The target is a TIM barrel protein from Oscillospiraceae.

Target sequence: LSDAVKLCTMFDTLKIAAEWAETCGVQINLEPLNVTTDHPGNFLRHTRTAAELTRLIGSPYLKVLYDVYHMQLNEGSLCDHIRAYADQFGHIHVADAPGRHEPGTGEIHYPAVFAALEQAGYQGLIGYELFPKTDTKTAVRAIMAD

Starting minibinder: GESESFFLSGRRFPPDPPPPGPVFLRLTVVYRNARGAAIAVTRDLGDDDDDDDLRDFLDRLRRVVRIARERLDPTPLDPEALARLARELQDIAR

Predicted starting complex, target first:
């Protein structure tokens, strides 16, 4: 299928999902994914694309899941993207890169990322979706120290 | 503010295995269950999926949304809920 047809299909599907979400009062989050390591060939791979779709639909119940790990690998510029699009974020996933382990194990400067989210007014939840580098207890302790 | 940034769900360790092929849509419903834990439920539609798969995806998504509505806790995070969550995470870390 062409990219134009894929975008139209995605938009129509998201409109249906948004109507159900609104009726039920439950938020649904659209997630772009990295194509470099984990999801080769994925169509939706950029924060801008996802955020423009959610803005066009305009529902507070359809937002973007911004996964810092995926977007570091695919596009970088984490703080710039947060500043530009965080009004459309409904959920955040956190892991470090490389390795997809807990913050502090890779190269992402998480204090700046969290500061950008706060400055942009993000008030949603933050979920940690990661592989513990050594064990679960150590990963939980690192997360709690943040 | 910052009190909301440390809410954790241990249910995401490890991430789900990647699907067998390219993903067209990944949608995640996030809700808080009766115990106050944030739950994330994800449904994928593959890039090669046909119209019947799309209908099935929409049906499964509808069921997730309905279940989340039944289990939804709309209470925003407050200091007492955050303290309870922190204690639960420390118990896990022991």

Every structure here is predicted, and every verdict on binding is computed from those structures rather than measured.

## Position 30

What does Val30Thr do in the binder's third strand, where valine rests against target His91? Predicted affinity is higher, and this variant becomes the reference, the design on which new swaps are made and judged. Threonine keeps the contact, hydrogen-bonds to target Asn29 and pairs backbones with Gln27. It probably helps by adding a hydroxyl to valine's strand-friendly shape.

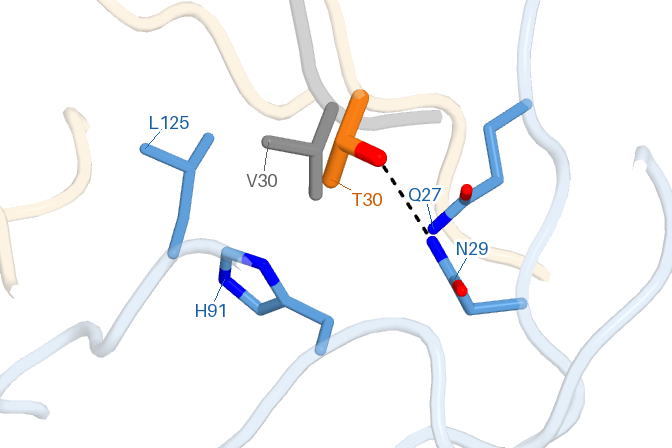
Val30Thr, with the old side chain gray, the new one orange, and target Gln27, Asn29, His91 and Leu125 blue. The close-ups each come from a single predicted structure, whose polar contacts are dashed; the discussion ignores those that don't recur across predictions.

## Moving prolines

Binder Phe13, in strand two, touches target Tyr128, Leu130 and Ile143, while Pro18 only grazes the target. How does Phe13Pro + Pro18Arg + Thr30Val fare? It brings a predicted loss. The binder shifts, Pro13 and Arg18 find no steady partners, and position 30 loses its hydrogen bonds. Proline, lacking a backbone NH, may also disturb strand pairing.

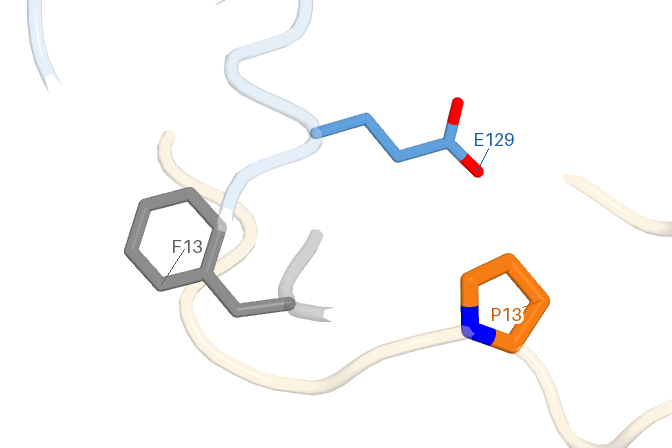
Phe13Pro near target Glu129, with the old binder overlaid on the new pose.

## Two arginines

Binder Arg26 pairs backbones with target Glu31, Arg62 touches Trp20, Glu88 meets Ile16 and Glu19, and Val29 makes little contact. What follows from Arg26Asp + Val29Ile + Arg62Val + Glu88Met? Predicted affinity is far lower, with no reliable placement of the binder. Aspartate might repel target Glu31, though no swap is isolated.

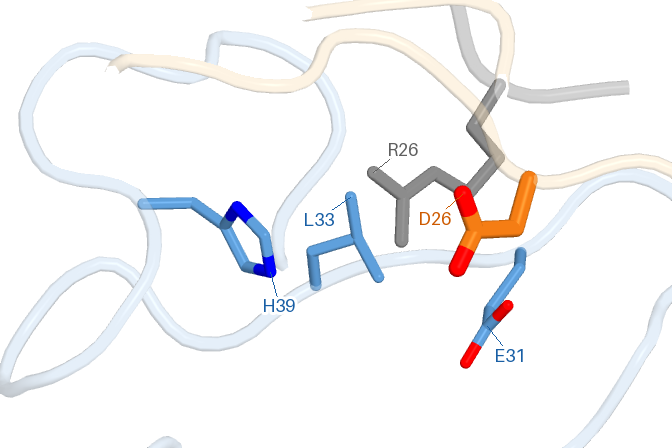
Arg26Asp beside target Glu31, Leu33 and His39.

## Entering strand three

What if position 26 becomes neutral, in Val23Asn + Arg26Val, which also replaces a loop valine touching target Leu33 and Asn42? The predicted loss is large, and no convincing complex forms. Both swaps may weaken packing around target Leu33.

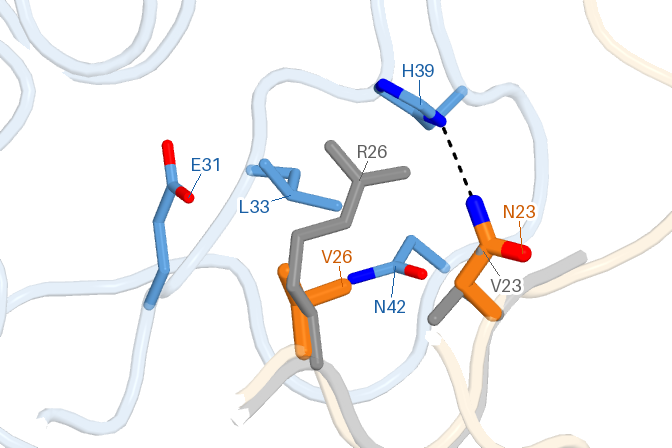
Val23Asn + Arg26Val with target Glu31, Leu33, His39 and Asn42.

## Facing the target's helices

Binder Phe24 lies against target Lys6, Thr9 and Met10; in helix one, Leu58 and Leu61 meet target Trp20, and Arg69 meets Cys24. Where does Phe24Leu + Leu58Phe + Leu61Lys + Arg69Val lead? To much lower predicted affinity and an uncertain docking. Placing lysine's charge in a hydrophobic patch is one plausible cause.

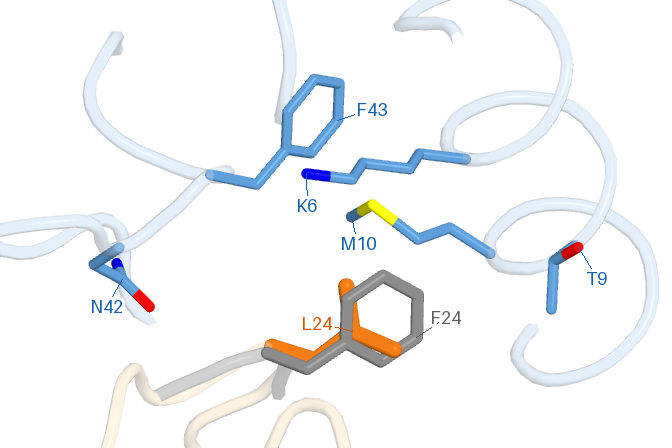
Phe24Leu beside target Lys6, Thr9 and Met10.

## Two smaller residues

What about Ser5Gly + Leu58Val, replacing a serine without steady contacts and a leucine on target Trp20? A large predicted loss follows. Gly5 merely brushes the target, Val58 loses touch, and binder Val65 and Ala68 give up contacts too. Valine may be too short, though glycine could also loosen strand one.

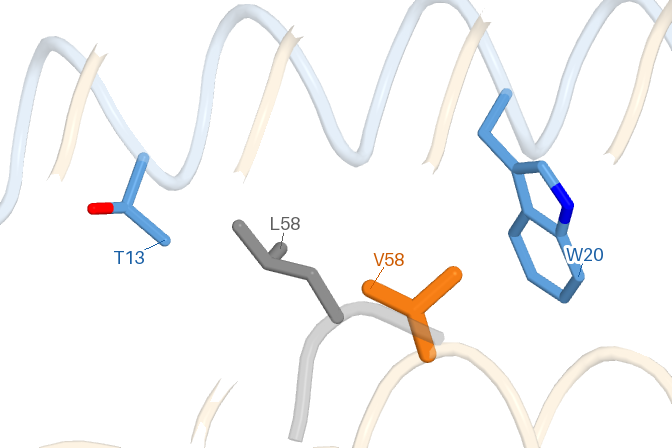
Leu58Val with target Thr13 and Trp20.

## Rearranging charges

Binder Glu2 sits near target Glu118, Arg12 pairs with Leu130, Leu25 touches Met10, Thr13 and Leu14, and Ile92 meets Ile16. What comes of Glu2Asp + Arg12Glu + Leu25Lys + Ile92Leu? Predicted affinity is much lower. Glu12 bonds to the backbone of target Tyr128, but Leu92 disengages and both Lys25 and binder Leu27 miss target Leu14. That nonpolar surface probably suits lysine poorly.

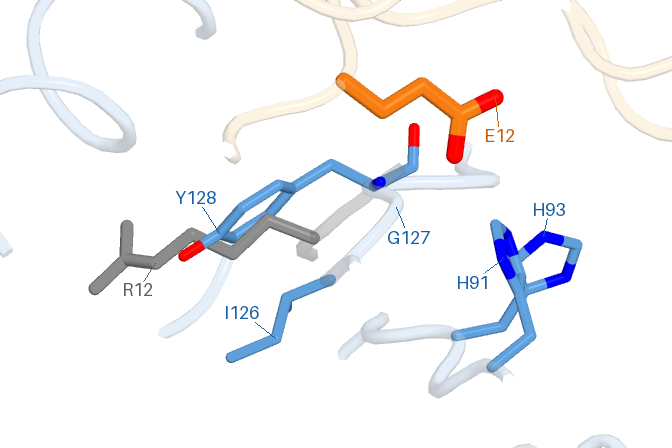
Arg12Glu near target Ile126, Gly127 and Tyr128, with the old binder overlaid on the new pose.

## Along strand two

Binder Pro15 nestles against target Arg100 and Glu129 through Phe131, while Arg84 skims the target. How does Phe13Ile + Pro15His + Arg84Tyr + Glu88Val compare? It gives a predicted loss. Ile13 and His15 make backbone bonds, but much of the old packing disappears, and neither Tyr84 nor Val88 holds a contact. The new bonds apparently fail to compensate.

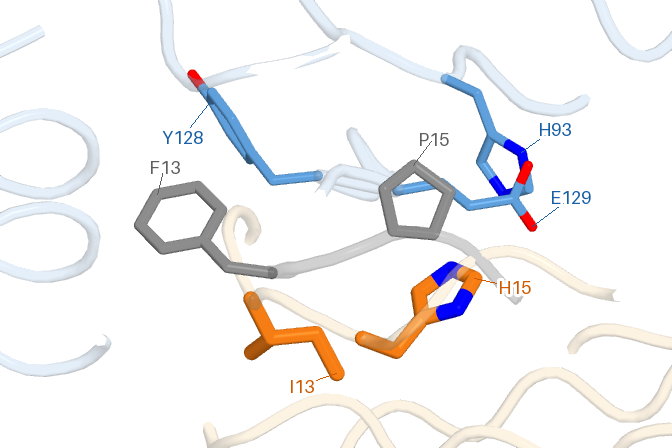
Phe13Ile + Pro15His near target His93, Tyr128 and Glu129, with the old binder overlaid on the new pose.

## Isoleucines in strand three

What does Phe24Ile + Arg26Ile + Ala81Ser do, changing partners of target Met10 and Glu31 and an alanine grazing Thr23? Predicted affinity is far lower, and the binder has no dependable position. Losing Arg26 is again a suspect, though it does not change alone.

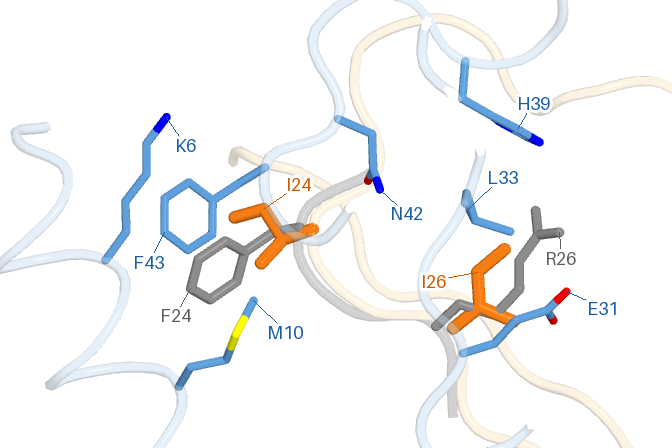
Phe24Ile + Arg26Ile with target Lys6, Met10, Glu31 and Leu33.

## Positions 13 and 78

Binder Phe13 packs broadly around target Leu130, whereas loop residue Asp78 has no steady partner. What happens with Phe13Leu + Asp78Thr? A predicted gain makes this the reference. Leu13 packs against target Leu130 and takes over the backbone pairing from binder Arg12. That fit may matter more than the ring's wider reach, although Thr78 could contribute.

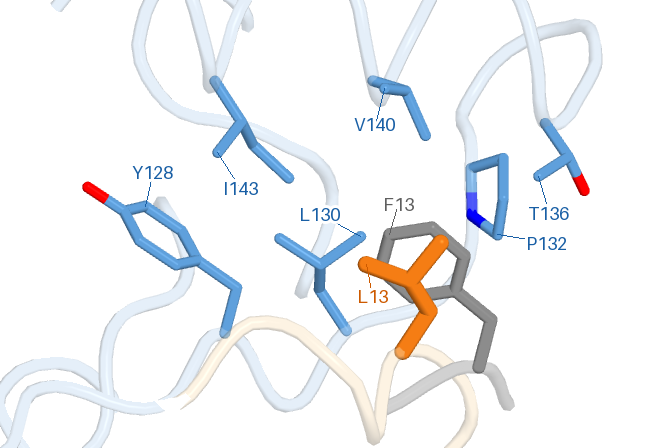
Phe13Leu among target Tyr128, Leu130, Pro132 and Ile143.

## A strand and both helices

Binder Arg26 lies along target Glu31 and Leu33, Ala68 touches Val26, Arg84 now touches Thr23, and Leu89 has no steady contact. How does Arg26Ser + Ala68Leu + Arg84Ile + Leu89Phe turn out? The predicted loss is large, leaving no trustworthy complex. Serine lacks arginine's reach, and Leu68 might crowd its site.

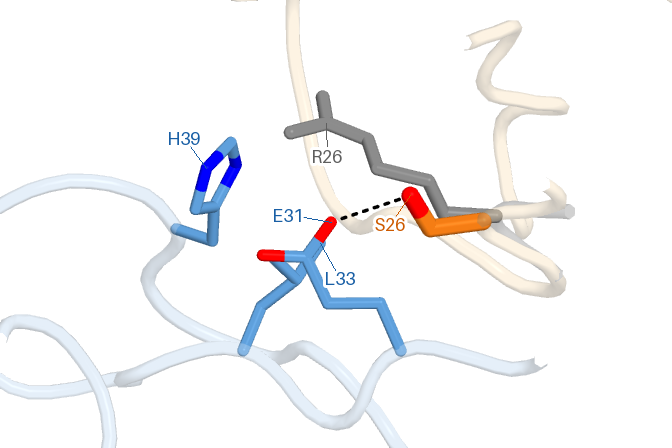
Arg26Ser beside target Glu31, Leu33 and His39.

## Redistributing bulk

Binder Leu25 covers target Met10 and Thr13, and Val65 meets Trp20, Cys24 and Ile28; binder Leu54 and Glu88 hardly engage. What of Leu25Tyr + Leu54Phe + Val65Ala + Glu88Asp? Predicted affinity is much lower and the docking unresolved. Tyrosine may overfill one site while alanine underfills another.

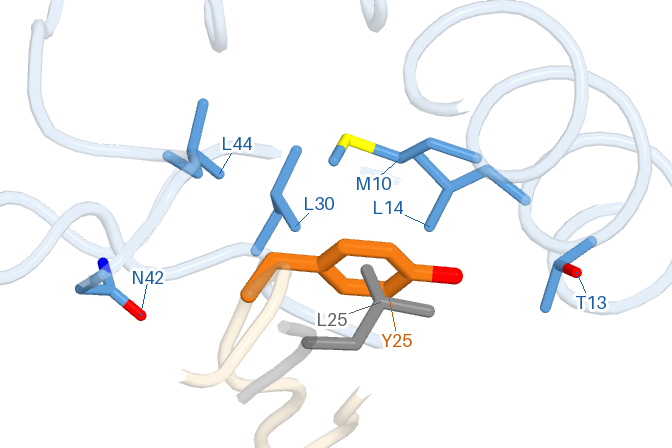
Leu25Tyr among target Met10, Thr13, Leu14 and Leu30.

## Two phenylalanines

Binder Phe6 touches target Ile126, Thr30 bonds to Gln27 and Asn29, and Leu54 and Phe57 graze Thr13. Where does Phe6Leu + Thr30Ile + Leu54Met + Phe57Thr land? At a large predicted loss. Leu6 adds backbone pairing with target Ile126, but Thr57 disengages and Ile30 forfeits threonine's hydrogen bonds, probably part of the cost.

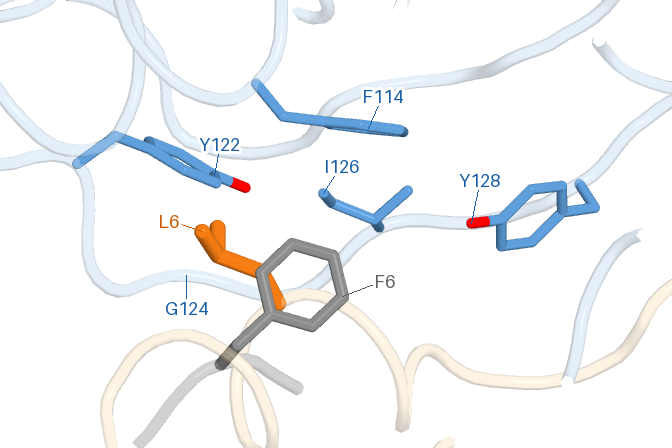
Phe6Leu near target Tyr122, Ile126 and Tyr128.

## Two valines

And Phe7Val + Thr30Val, which replaces that threonine and a first-strand residue touching target Leu125 and pairing with Ile126? Predicted affinity is lower. Val7 only brushes target Tyr128, and Val30 keeps just His91. Lost hydrogen bonds at either site could explain it.

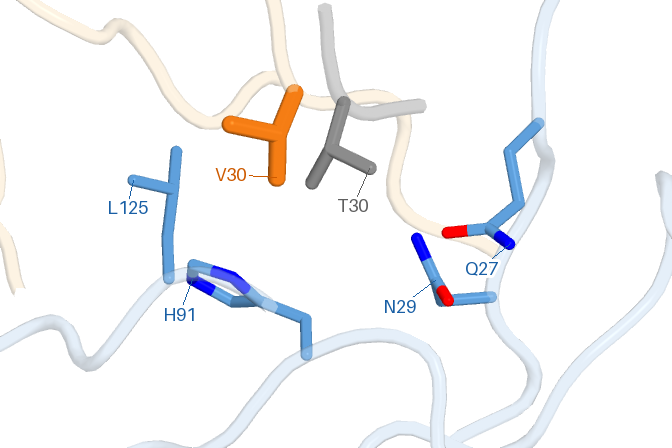
Thr30Val with target Gln27, Asn29, His91 and Leu125.

## Position 15 and three others

In Gly10Asp + Pro15Met + Asp49Pro + Ile67Leu, only Pro15 starts with steady contacts, around target Glu129. Which way does it go? Predicted affinity is higher, and all four swaps enter the reference. The binder shifts: Met15 pairs backbones with target Tyr128 and Leu130 and touches His93, Gly127 and Glu129, while binder Pro17 occupies Pro15's former site. Methionine plausibly helps by combining a backbone NH with flexible packing.

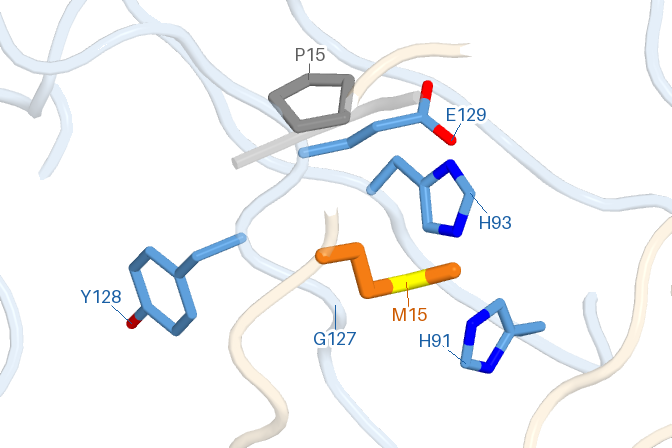
Pro15Met near target His93, Gly127, Tyr128 and Glu129, with the old binder overlaid on the new pose.

## Leucines in two strands

Binder Pro14 skims target Tyr128, Phe24 rests on Lys6, Thr9 and Met10, and Thr75 lacks a partner. What does Pro14Leu + Phe24Leu + Thr75Val bring? A predicted gain, and a new reference. Leu14 reaches target Leu130, Leu24 keeps the ring's partners, and binder Asp47 forms a salt bridge with target Lys6. The added packing may help, but credit cannot be assigned to one swap.

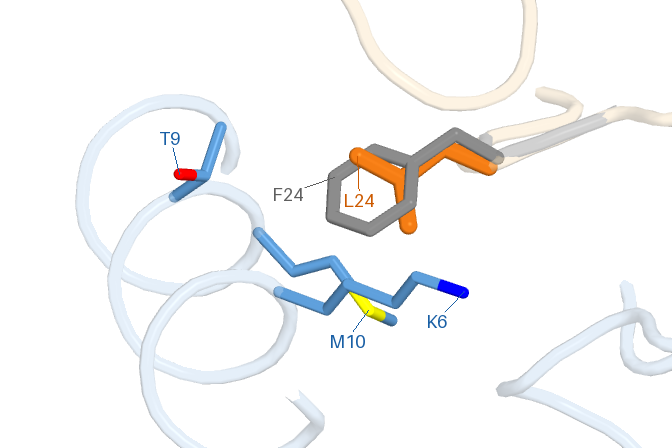
Phe24Leu against target Lys6, Thr9 and Met10.

## Positions 15 and 48

What happens with Met15His + Asp48Ser, replacing the methionine on target His93 and a loop aspartate grazing Leu1? Predicted affinity is lower. His15 loses the backbone pairing and scarcely reaches target Glu129, while Ser48 changes little. The rigid, polar ring probably fits less well than methionine.

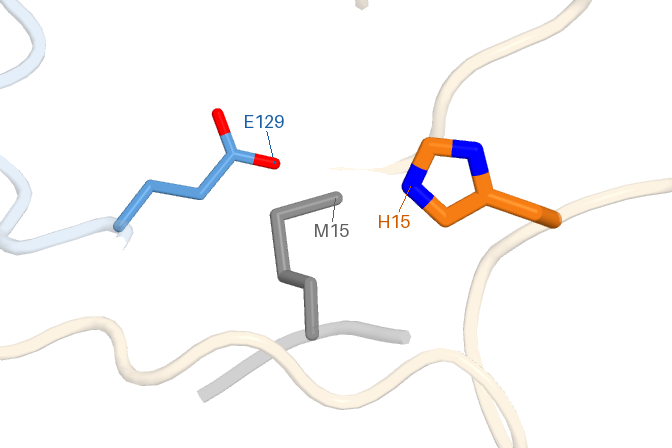
Met15His near target Glu129, with the old binder overlaid on the new pose.

## What this target wants

The best design carries Gly10Asp + Phe13Leu + Pro14Leu + Pro15Met + Phe24Leu + Val30Thr + Asp49Pro + Ile67Leu + Thr75Val + Asp78Thr, and its predicted affinity is far higher than the starting design's.

Final sequence: GESESFFLSDRRLLMDPPPPGPVLLRLTVTYRNARGAAIAVTRDLGDDPDDDDLRDFLDRLRRVVRLARERLDPVPLTPEALARLARELQDIAR

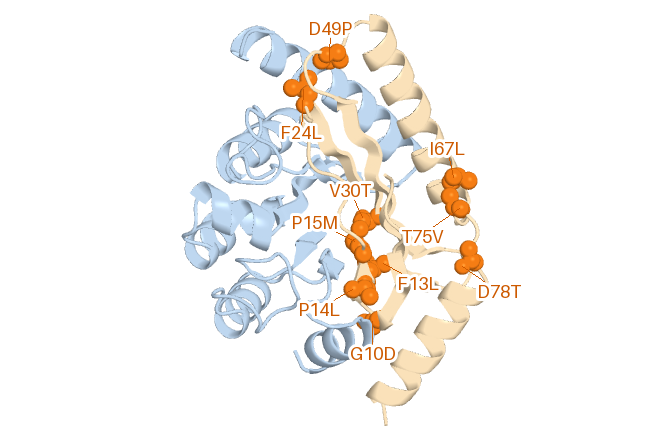
The final complex, with the target pale blue, the binder pale orange and the changed side chains as orange spheres.

The predictions favor a binder that pairs backbones with two target strands. Along target Ile126 to Leu130, they prefer flexible nonpolar side chains, binder Leu13, Leu14 and Met15, followed by Pro17. Along target Gln27 to Glu31, they favor binder Arg26 for its long reach and Thr30 for its hydroxyl, the only swap tested alone. Against the target's helices, they favor leucines at binder positions 24, 25 and 27, with Leu58, Leu61 and Val65 around target Trp20.

Judging from combined swaps, the predictions discourage replacing binder Arg26 or Thr30, putting proline or isoleucine at 13 or histidine at 15, introducing lysine at 25 or 61 or tyrosine at 25, and shortening 58 or 65.